# Shaping a nanobody loop against holo-[acyl-carrier-protein] synthase

The target is holo-[acyl-carrier-protein] synthase from a Clostridiaceae bacterium. The site spans two strands and a neighboring helix, and the binder, a nanobody, meets it with its CDR3 loop. All structures and outcomes here are model predictions, not experimental findings.

Target sequence: MKVYTGTDIVQVSRIKNAIMTSKESFLDKVYTKKEQDYCNSKRAHMYESYAARFAVKEAVSKALGTGIGSDVGLLDVEVVNGERGKPNLILRGKAMELYNSLNIFSSDISISHTSENAIAFVVMIGE

Starting nanobody: QVQLQESGGGLVQAGGSLRLSCAASGSFYRIEISGWYRQAPGKEREFVATITSGGITDYADSVKGRFTISRDNAKNTVYLQMNSLKPEDTAVYYCAVIVRLSPNSPILAEYWGQGTQVTVSS

Predicted structure:
């Protein structure tokens, strides 16, 4: 039994500044259209929602052992909201390949944020 | 791993019908969303229909009223009944599923079929 973990802390202001400066160029490189629609619907809490998703993408890539880079991209991890607003994650591309190669049989995530920071923690348990 | 096997495509006259099937096999806990997408030559892939595990359906405007998505959970199979077919429905049709790999995980996996050709002649 092996345990894989990843965590990331993201300043909300960093994400807000990146979006304000680069607009669609940043948004389209980091977030799917569905993620953007969801975050934008949060209005006053839009940037907290974007920061939380960024933290999730980073935390997942760290749990997979790579971090974000040439192997696992930011769009390889999509945060989706299930029933009652519970987050689920769709893995694609290299992230999906790595997840499968680790023979993961249990995983979970935890997300928290304030107006200033978002944090994500990911645990995966494999054989 | 999860594999998708599409079937039911082919050549049909305008006004005719076809029923596409997509069977999912492999290791997973539950299919959360099943869908059909299509891609005509020189065009981008477009949404056709989806159905959730709870039975909620959604359709592209261009197929609403003519196509019906359904599923058989016991067989892990999703269907697309295509009626009143038009030449503009000609495309490669792709099945896609989003599955939950284990009951206690928020991790979902997306799988795509290889596609099946549908050709509608006048």
């Amino acid at each position: 039994m092996k345990v894989y973990t990843g965590t990331d802390i993201v300043q909300v202001s960093r994400i807000k500044n990146a979006i304000m400066t680069s607009k669609e160029s940043f948004l389209d490189k980091v977030y799917t259209k569905k993620e953007q629609d969801y975050c934008n619907s949060k209005r006053a809490h839009m940037y907290e929602s974007y920061a939380a998703r960024f933290a999730v993408k980073e935390a997942v890539s760290k749990a997979l052992g790579t971090g974000i880079g040439s192997d696992v991209g930011l769009l390889d991890v999509e945060v989706v909201n299930g029933e009652r607003g519970k987050p689920n994650l769709i893995l694609r591309g290299k992230a999906m390949e790595l997840y499968n190669s680790l023979n993961i049989f249990s995983s979970d995530i935890s997300i928290s944020h304030t107006s200033e920071n978002a944090i994500a923690f990911v645990v995966m348990i494999g054989e | 791993q999860v594999q998708l096997q599409e079937s039911g495509g082919g050549l049909v006259q305008a006004g005719g019908s076809l029923r596409l099937s997509c069977a999912a096999s492999g290791s997973f806990y539950r299919i959360e969303i099943s869908g059909w997408y299509r891609q005509a030559p020189g065009k981008e892939r477009e949404f056709v229909a989806t159905i959730t595990s709870g039975g909620i359906t959604d359709y592209a405007d261009s197929v609403k009223g003519r196509f019906t998505i359904s599923r058989d959970n016991a067989k892990n199979t999703v269907y697309l009944q295509m009626n009143s077919l038009k030449p503009e429905d000609t495309a490669v049709y792709y099945c896609a599923v989003i599955v939950r790999l284990s009951p206690n995980s928020p991790i979902l996996a997306e799988y795509w079929g290889q596609g099946t050709q549908v050709t509608v002649s006048s």

Residues are numbered sequentially along each chain, not by an antibody scheme. Initially, the binder's Pro106 and Leu108 form backbone hydrogen bonds with the target strand carrying Leu89 and Leu91. Mutations lie in CDR3 unless noted.

## Candidate 1

With valine in place of Pro106 and lysine in place of Tyr111, predicted affinity rises above the starting design's. Valine keeps the backbone bond to target Leu89 and adds bonds to target Ser107, plausibly because it has the backbone NH that proline lacks. Lys111 gives up tyrosine's packing on target Met96. Both mutations are kept, their separate contributions unknown.

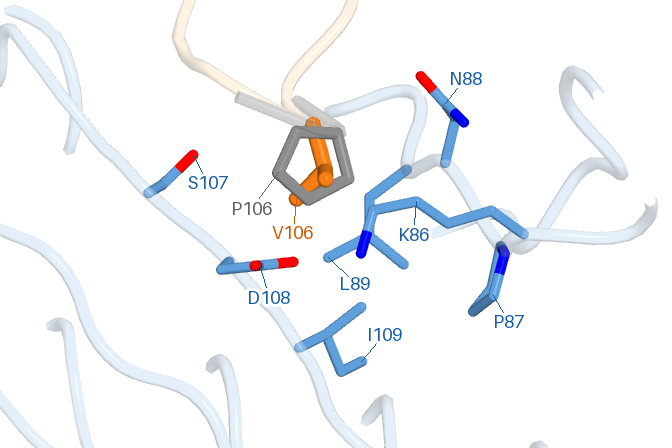
Valine (orange) in place of Pro106 (gray), with target residues including Leu89 and Ser107 in blue. In every panel, a dashed line is a polar contact in that particular model; the text follows the consensus of the predictions, so the two can differ.

## Candidate 2

Threonine in place of Ser105 raises predicted affinity over the best design so far. The hydroxyl still bonds to target Tyr99 and Ser107, although binder Val106 loses one backbone bond. Threonine's branched side chain may steady the loop in an extended shape. It is carried forward.

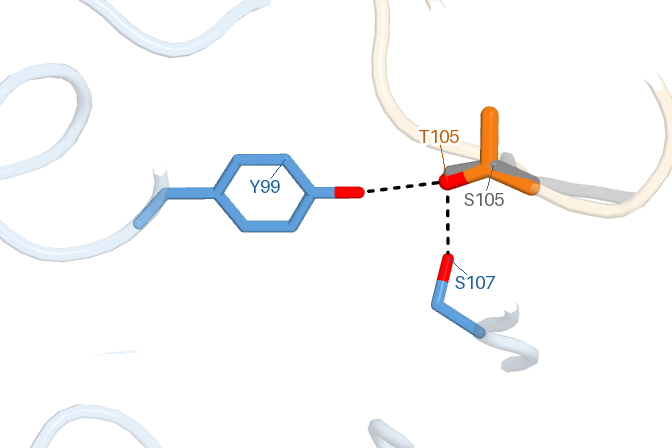
Threonine in place of Ser105, beside target Tyr99 and Ser107.

## Candidate 3

The variant with histidine in place of Arg100, arginine in place of Leu101 and alanine in place of Val106 is predicted to bind far less strongly. The original residues touch target Asn88, Tyr99 and Ile109, respectively. No reliable bound structure emerges, so the cause remains open.

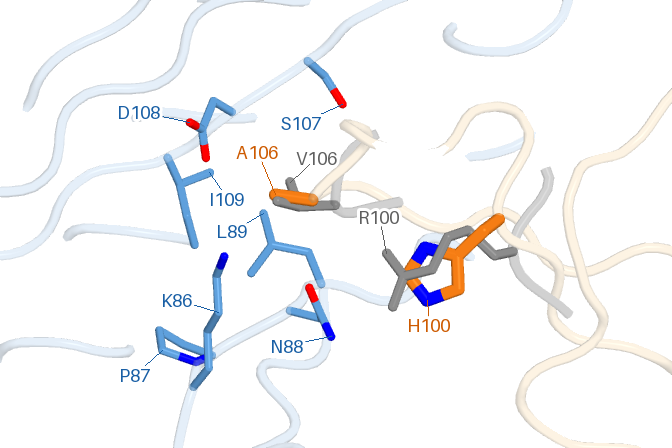
Alanine in place of Val106 and histidine in place of Arg100, near target Asn88 and Ile109.

## Candidate 4

Isoleucine in place of both Leu101 and Leu108 gives a looser predicted binder. Position 101 leaves target Met96 and Tyr99, position 108 loses its backbone bond to target Leu91, and binder Ser102 and Thr105 lose their hydrogen bonds. Branching next to the backbone may disturb the loop's fit.

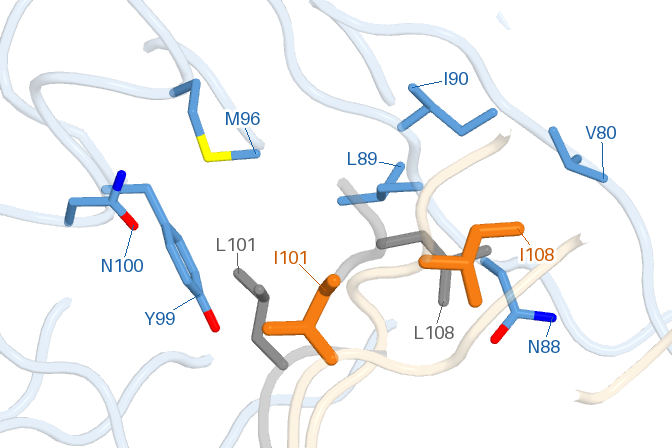
Isoleucine in place of Leu108 and Leu101, with target Ile90, Met96 and Tyr99.

## Candidate 5

With phenylalanine in place of Asn104 and valine in place of Ala109, computed binding trails the best design so far. Phenylalanine preserves the contacts with target Ser106 and Ser107. Valine rests against target Met96 and Tyr99, where alanine only grazes Met96. Despite small packing losses nearby, the contacts offer no clear explanation.

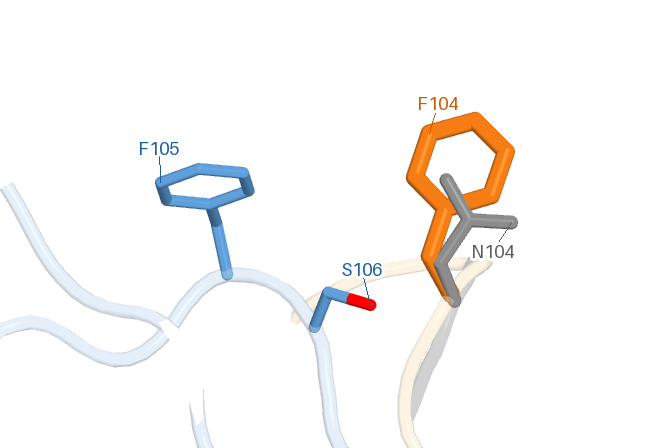
Phenylalanine in place of Asn104, beside target Phe105 and Ser106.

## Candidate 6

With valine in place of Thr105, isoleucine in place of Val106 and glycine in place of Leu108, the binder is predicted to rank far below the best design so far. Its placement is uncertain. Valine lacks the hydroxyl that bonds to target Tyr99 and Ser107, and glycine cannot cover target Ile90; either could contribute.

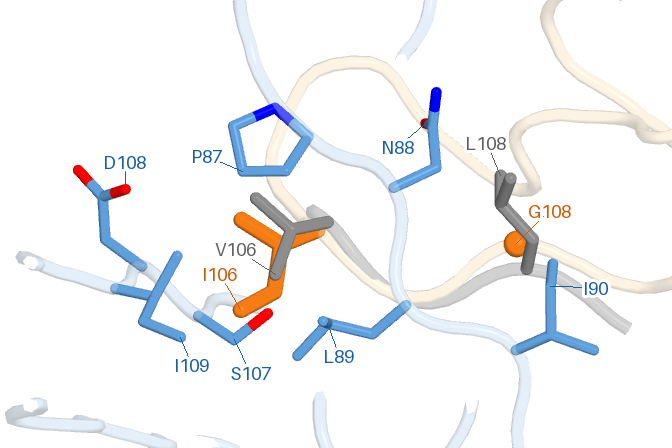
Isoleucine in place of Val106 and glycine in place of Leu108, along target Leu89 and Ile90.

## Candidate 7

With threonine in place of Ile98, arginine in place of Ile107 and isoleucine in place of Leu108, predicted affinity sinks sharply. No dependable complex is modelled. Ile98 normally touches target Ile90, and Ile107 nestles among target Leu89, Leu91 and Tyr99. A charge probably suits that hydrophobic patch poorly, though arginine is not tested alone.

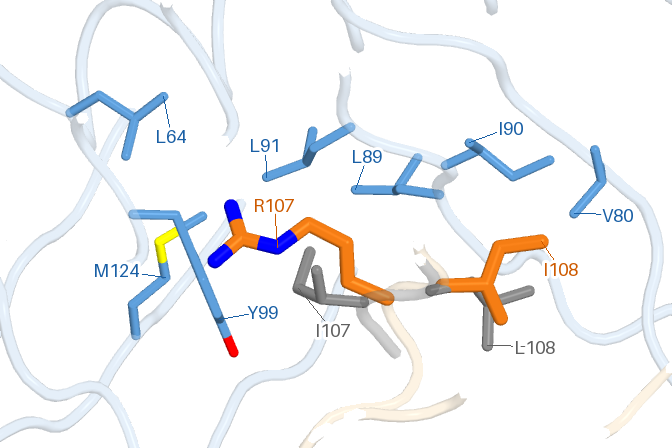
Arginine in place of Ile107 and isoleucine in place of Leu108, laid onto the earlier design's pose near target Leu89, Leu91 and Tyr99.

## Candidate 8

Valine in place of Asn104, isoleucine in place of Val106 and proline in place of Ile107 greatly lower predicted affinity. Proline still occupies the hydrophobic patch, but positions 104 and 106 lose their backbone bonds to target Ser106, Ser107 and Leu89. Binder Ser102 and Thr105 also lose their bonds, suggesting that the loop no longer lines up with the strands.

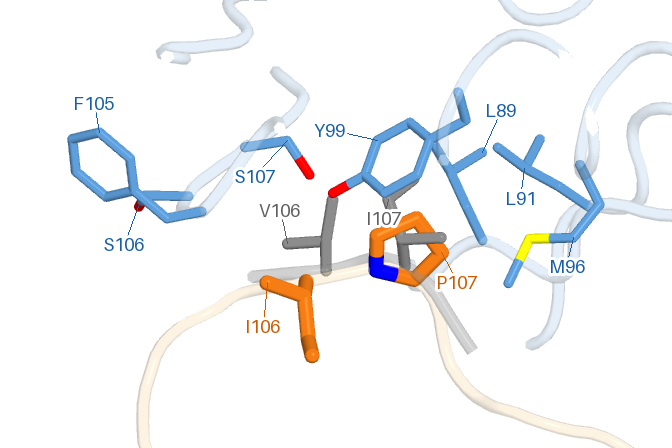
Isoleucine in place of Val106 and proline in place of Ile107, near target Leu89, Tyr99 and Ser107.

## Candidate 9

The variant with phenylalanine in place of Asn104 and methionine in place of Leu108 is expected to bind less strongly. Methionine keeps both backbone bonds and trades contact with target Asn88 for Val80. Phenylalanine, shared with candidate 5, is a possible cause, although its unchanged contacts do not show why.

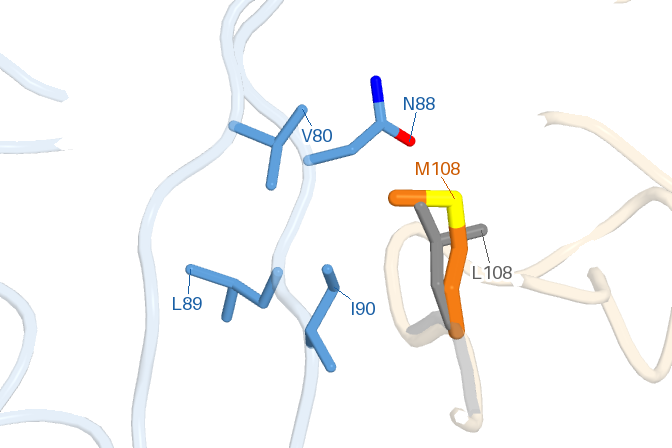
Methionine in place of Leu108, near target Val80, Asn88 and Ile90.

## Candidate 10

Aspartate in place of Asn104 with isoleucine in place of Leu108 gives a much looser predicted binder. Aspartate keeps its backbone bonds but stops packing on target Ser106. As in candidate 4, Ile108 loses the bond to target Leu91, which suggests that isoleucine fits this strand poorly. The added charge may also matter.

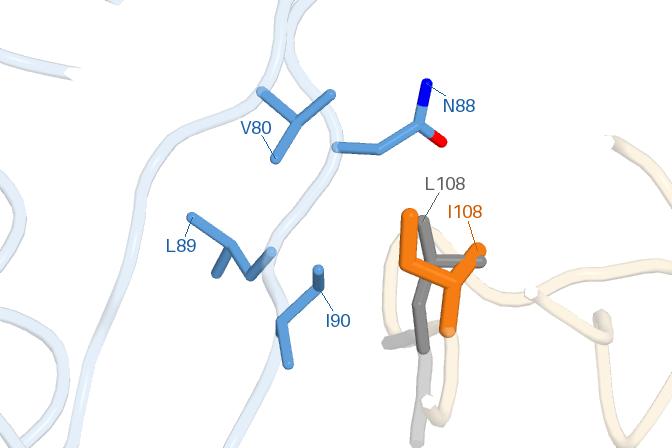
Isoleucine in place of Leu108, beside target Leu89 and Ile90.

## Candidate 11

With leucine in place of Ile98, arginine in place of Asn104 and leucine in place of Ala109, computed binding falls short of the best design so far. Leu98 still touches target Ile90, and Leu109 reaches target Leu91, Met96 and Tyr99. Packing on target Ser106, Asn88 and Ile109 is lost, but the balance does not clearly explain the result.

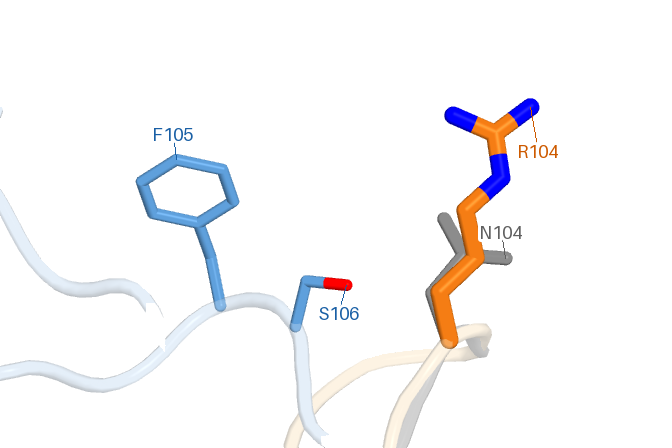
Arginine in place of Asn104, beside target Phe105 and Ser106.

## Candidate 12

With asparagine in place of Leu101, methionine in place of Leu108 and valine in place of Ala109, the binder is predicted to rank above the best design so far. Asn101 exchanges hydrophobic packing for a hydrogen bond to target Asn100. Val109 covers target Met96 and Tyr99, perhaps taking over Leu101's role. Met108 keeps both backbone bonds but loses leucine's packing.

All three are carried forward. Met108 and Val109 each accompany Phe104 in a weaker predicted binder, which adds to the suspicion of phenylalanine.

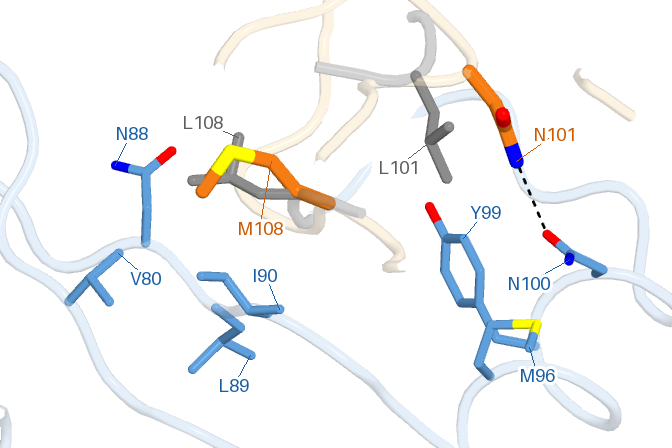
Methionine in place of Leu108 and asparagine in place of Leu101, with target Leu89, Ile90 and Asn100.

## Candidate 13

With histidine in place of Asn104, predicted affinity stays about level. Packing on target Ser106 disappears while the backbone bonds to target Ser106 and Ser107 persist, so that packing seems dispensable. Asparagine stays.

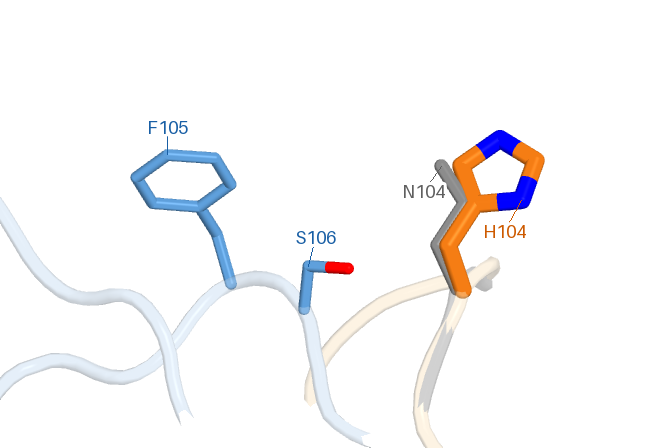
Histidine in place of Asn104, beside target Phe105 and Ser106.

## Candidate 14

Leucine in place of Ile98 and proline in place of Val109 lower predicted affinity drastically. Leu98 retains contact with target Ile90, but Pro109 abandons target Met96 and Tyr99 for Ile90 and Arg92. The binder shifts, losing bonds to target Asn100 and Phe105. Proline's rigid ring may redirect the loop.

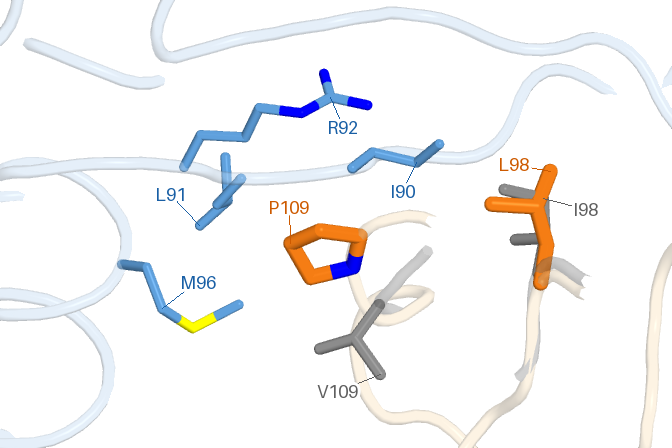
Proline in place of Val109 and leucine in place of Ile98, with the old binder laid onto the new pose near target Ile90, Arg92 and Met96.

## Candidate 15

The variant with arginine in place of Ser53 in CDR2, proline in place of Val106 and glutamate in place of Met108 is predicted to bind less strongly. Position 53 makes no lasting contact either way, and Glu108 keeps both backbone bonds. Proline loses the bond to target Ser107, consistent with candidate 1, while binder Arg100 and Thr105 each lose a hydrogen bond.

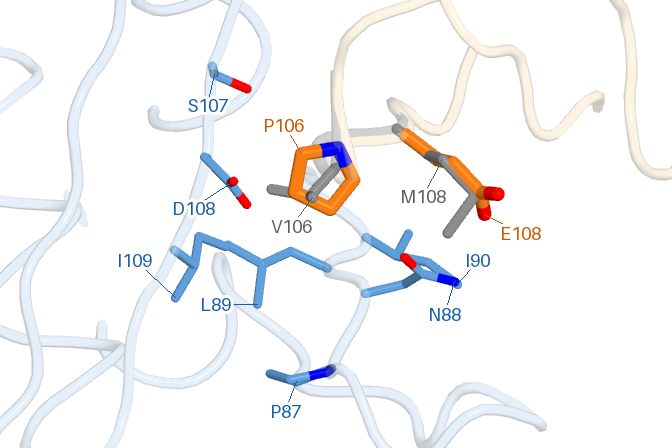
Proline in place of Val106 and glutamate in place of Met108, near target Leu89, Ile90 and Ser107.

## Candidate 16

Proline in place of Asn104 gives a looser predicted binder. Its contacts match those of histidine, which is tolerated, so they do not explain the decline. Backbone strain is one possibility.

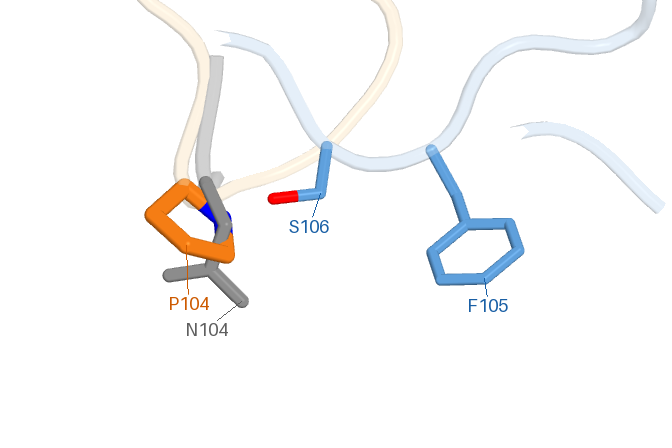
Proline in place of Asn104, beside target Phe105 and Ser106.

## The resulting design

Candidate 12 is the best overall, with a confidently modelled interface and far stronger predicted binding than the start. It carries Asn101, Thr105, Val106, Met108, Val109 and Lys111.

Final nanobody: QVQLQESGGGLVQAGGSLRLSCAASGSFYRIEISGWYRQAPGKEREFVATITSGGITDYADSVKGRFTISRDNAKNTVYLQMNSLKPEDTAVYYCAVIVRNSPNTVIMVEKWGQGTQVTVSS

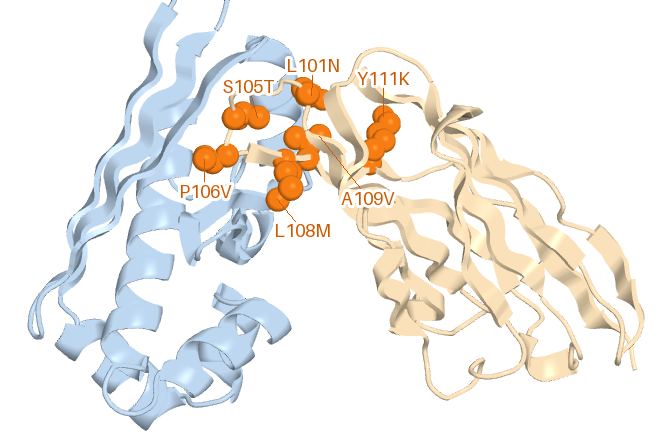
The final complex, with the target pale blue, the binder pale orange and the changed side chains as orange spheres.

## What this target wants

The predictions favor an extended CDR3 whose backbone bonds to target Leu89, Leu91, Ser106 and Ser107 through binder positions 104, 106, 108 and 110. They favor asparagine or histidine at 104, threonine's hydroxyl at 105, valine at 106, and methionine or leucine at 108.

Hydrophobic Ile107 and Val109 cover the target's Leu89, Leu91, Met96 and Tyr99, while Ile98 covers its Ile90. Around them, binder Arg100, Asn101, Ser102 and Glu110 make polar contacts with target Asn88, Asn100, Phe105 and Arg92, respectively.

The predictions disfavor proline at 104. On less certain evidence from combined mutations, they also disfavor proline at 106, 107 or 109, phenylalanine or a charge at 104, a charge at 107, and isoleucine at 108.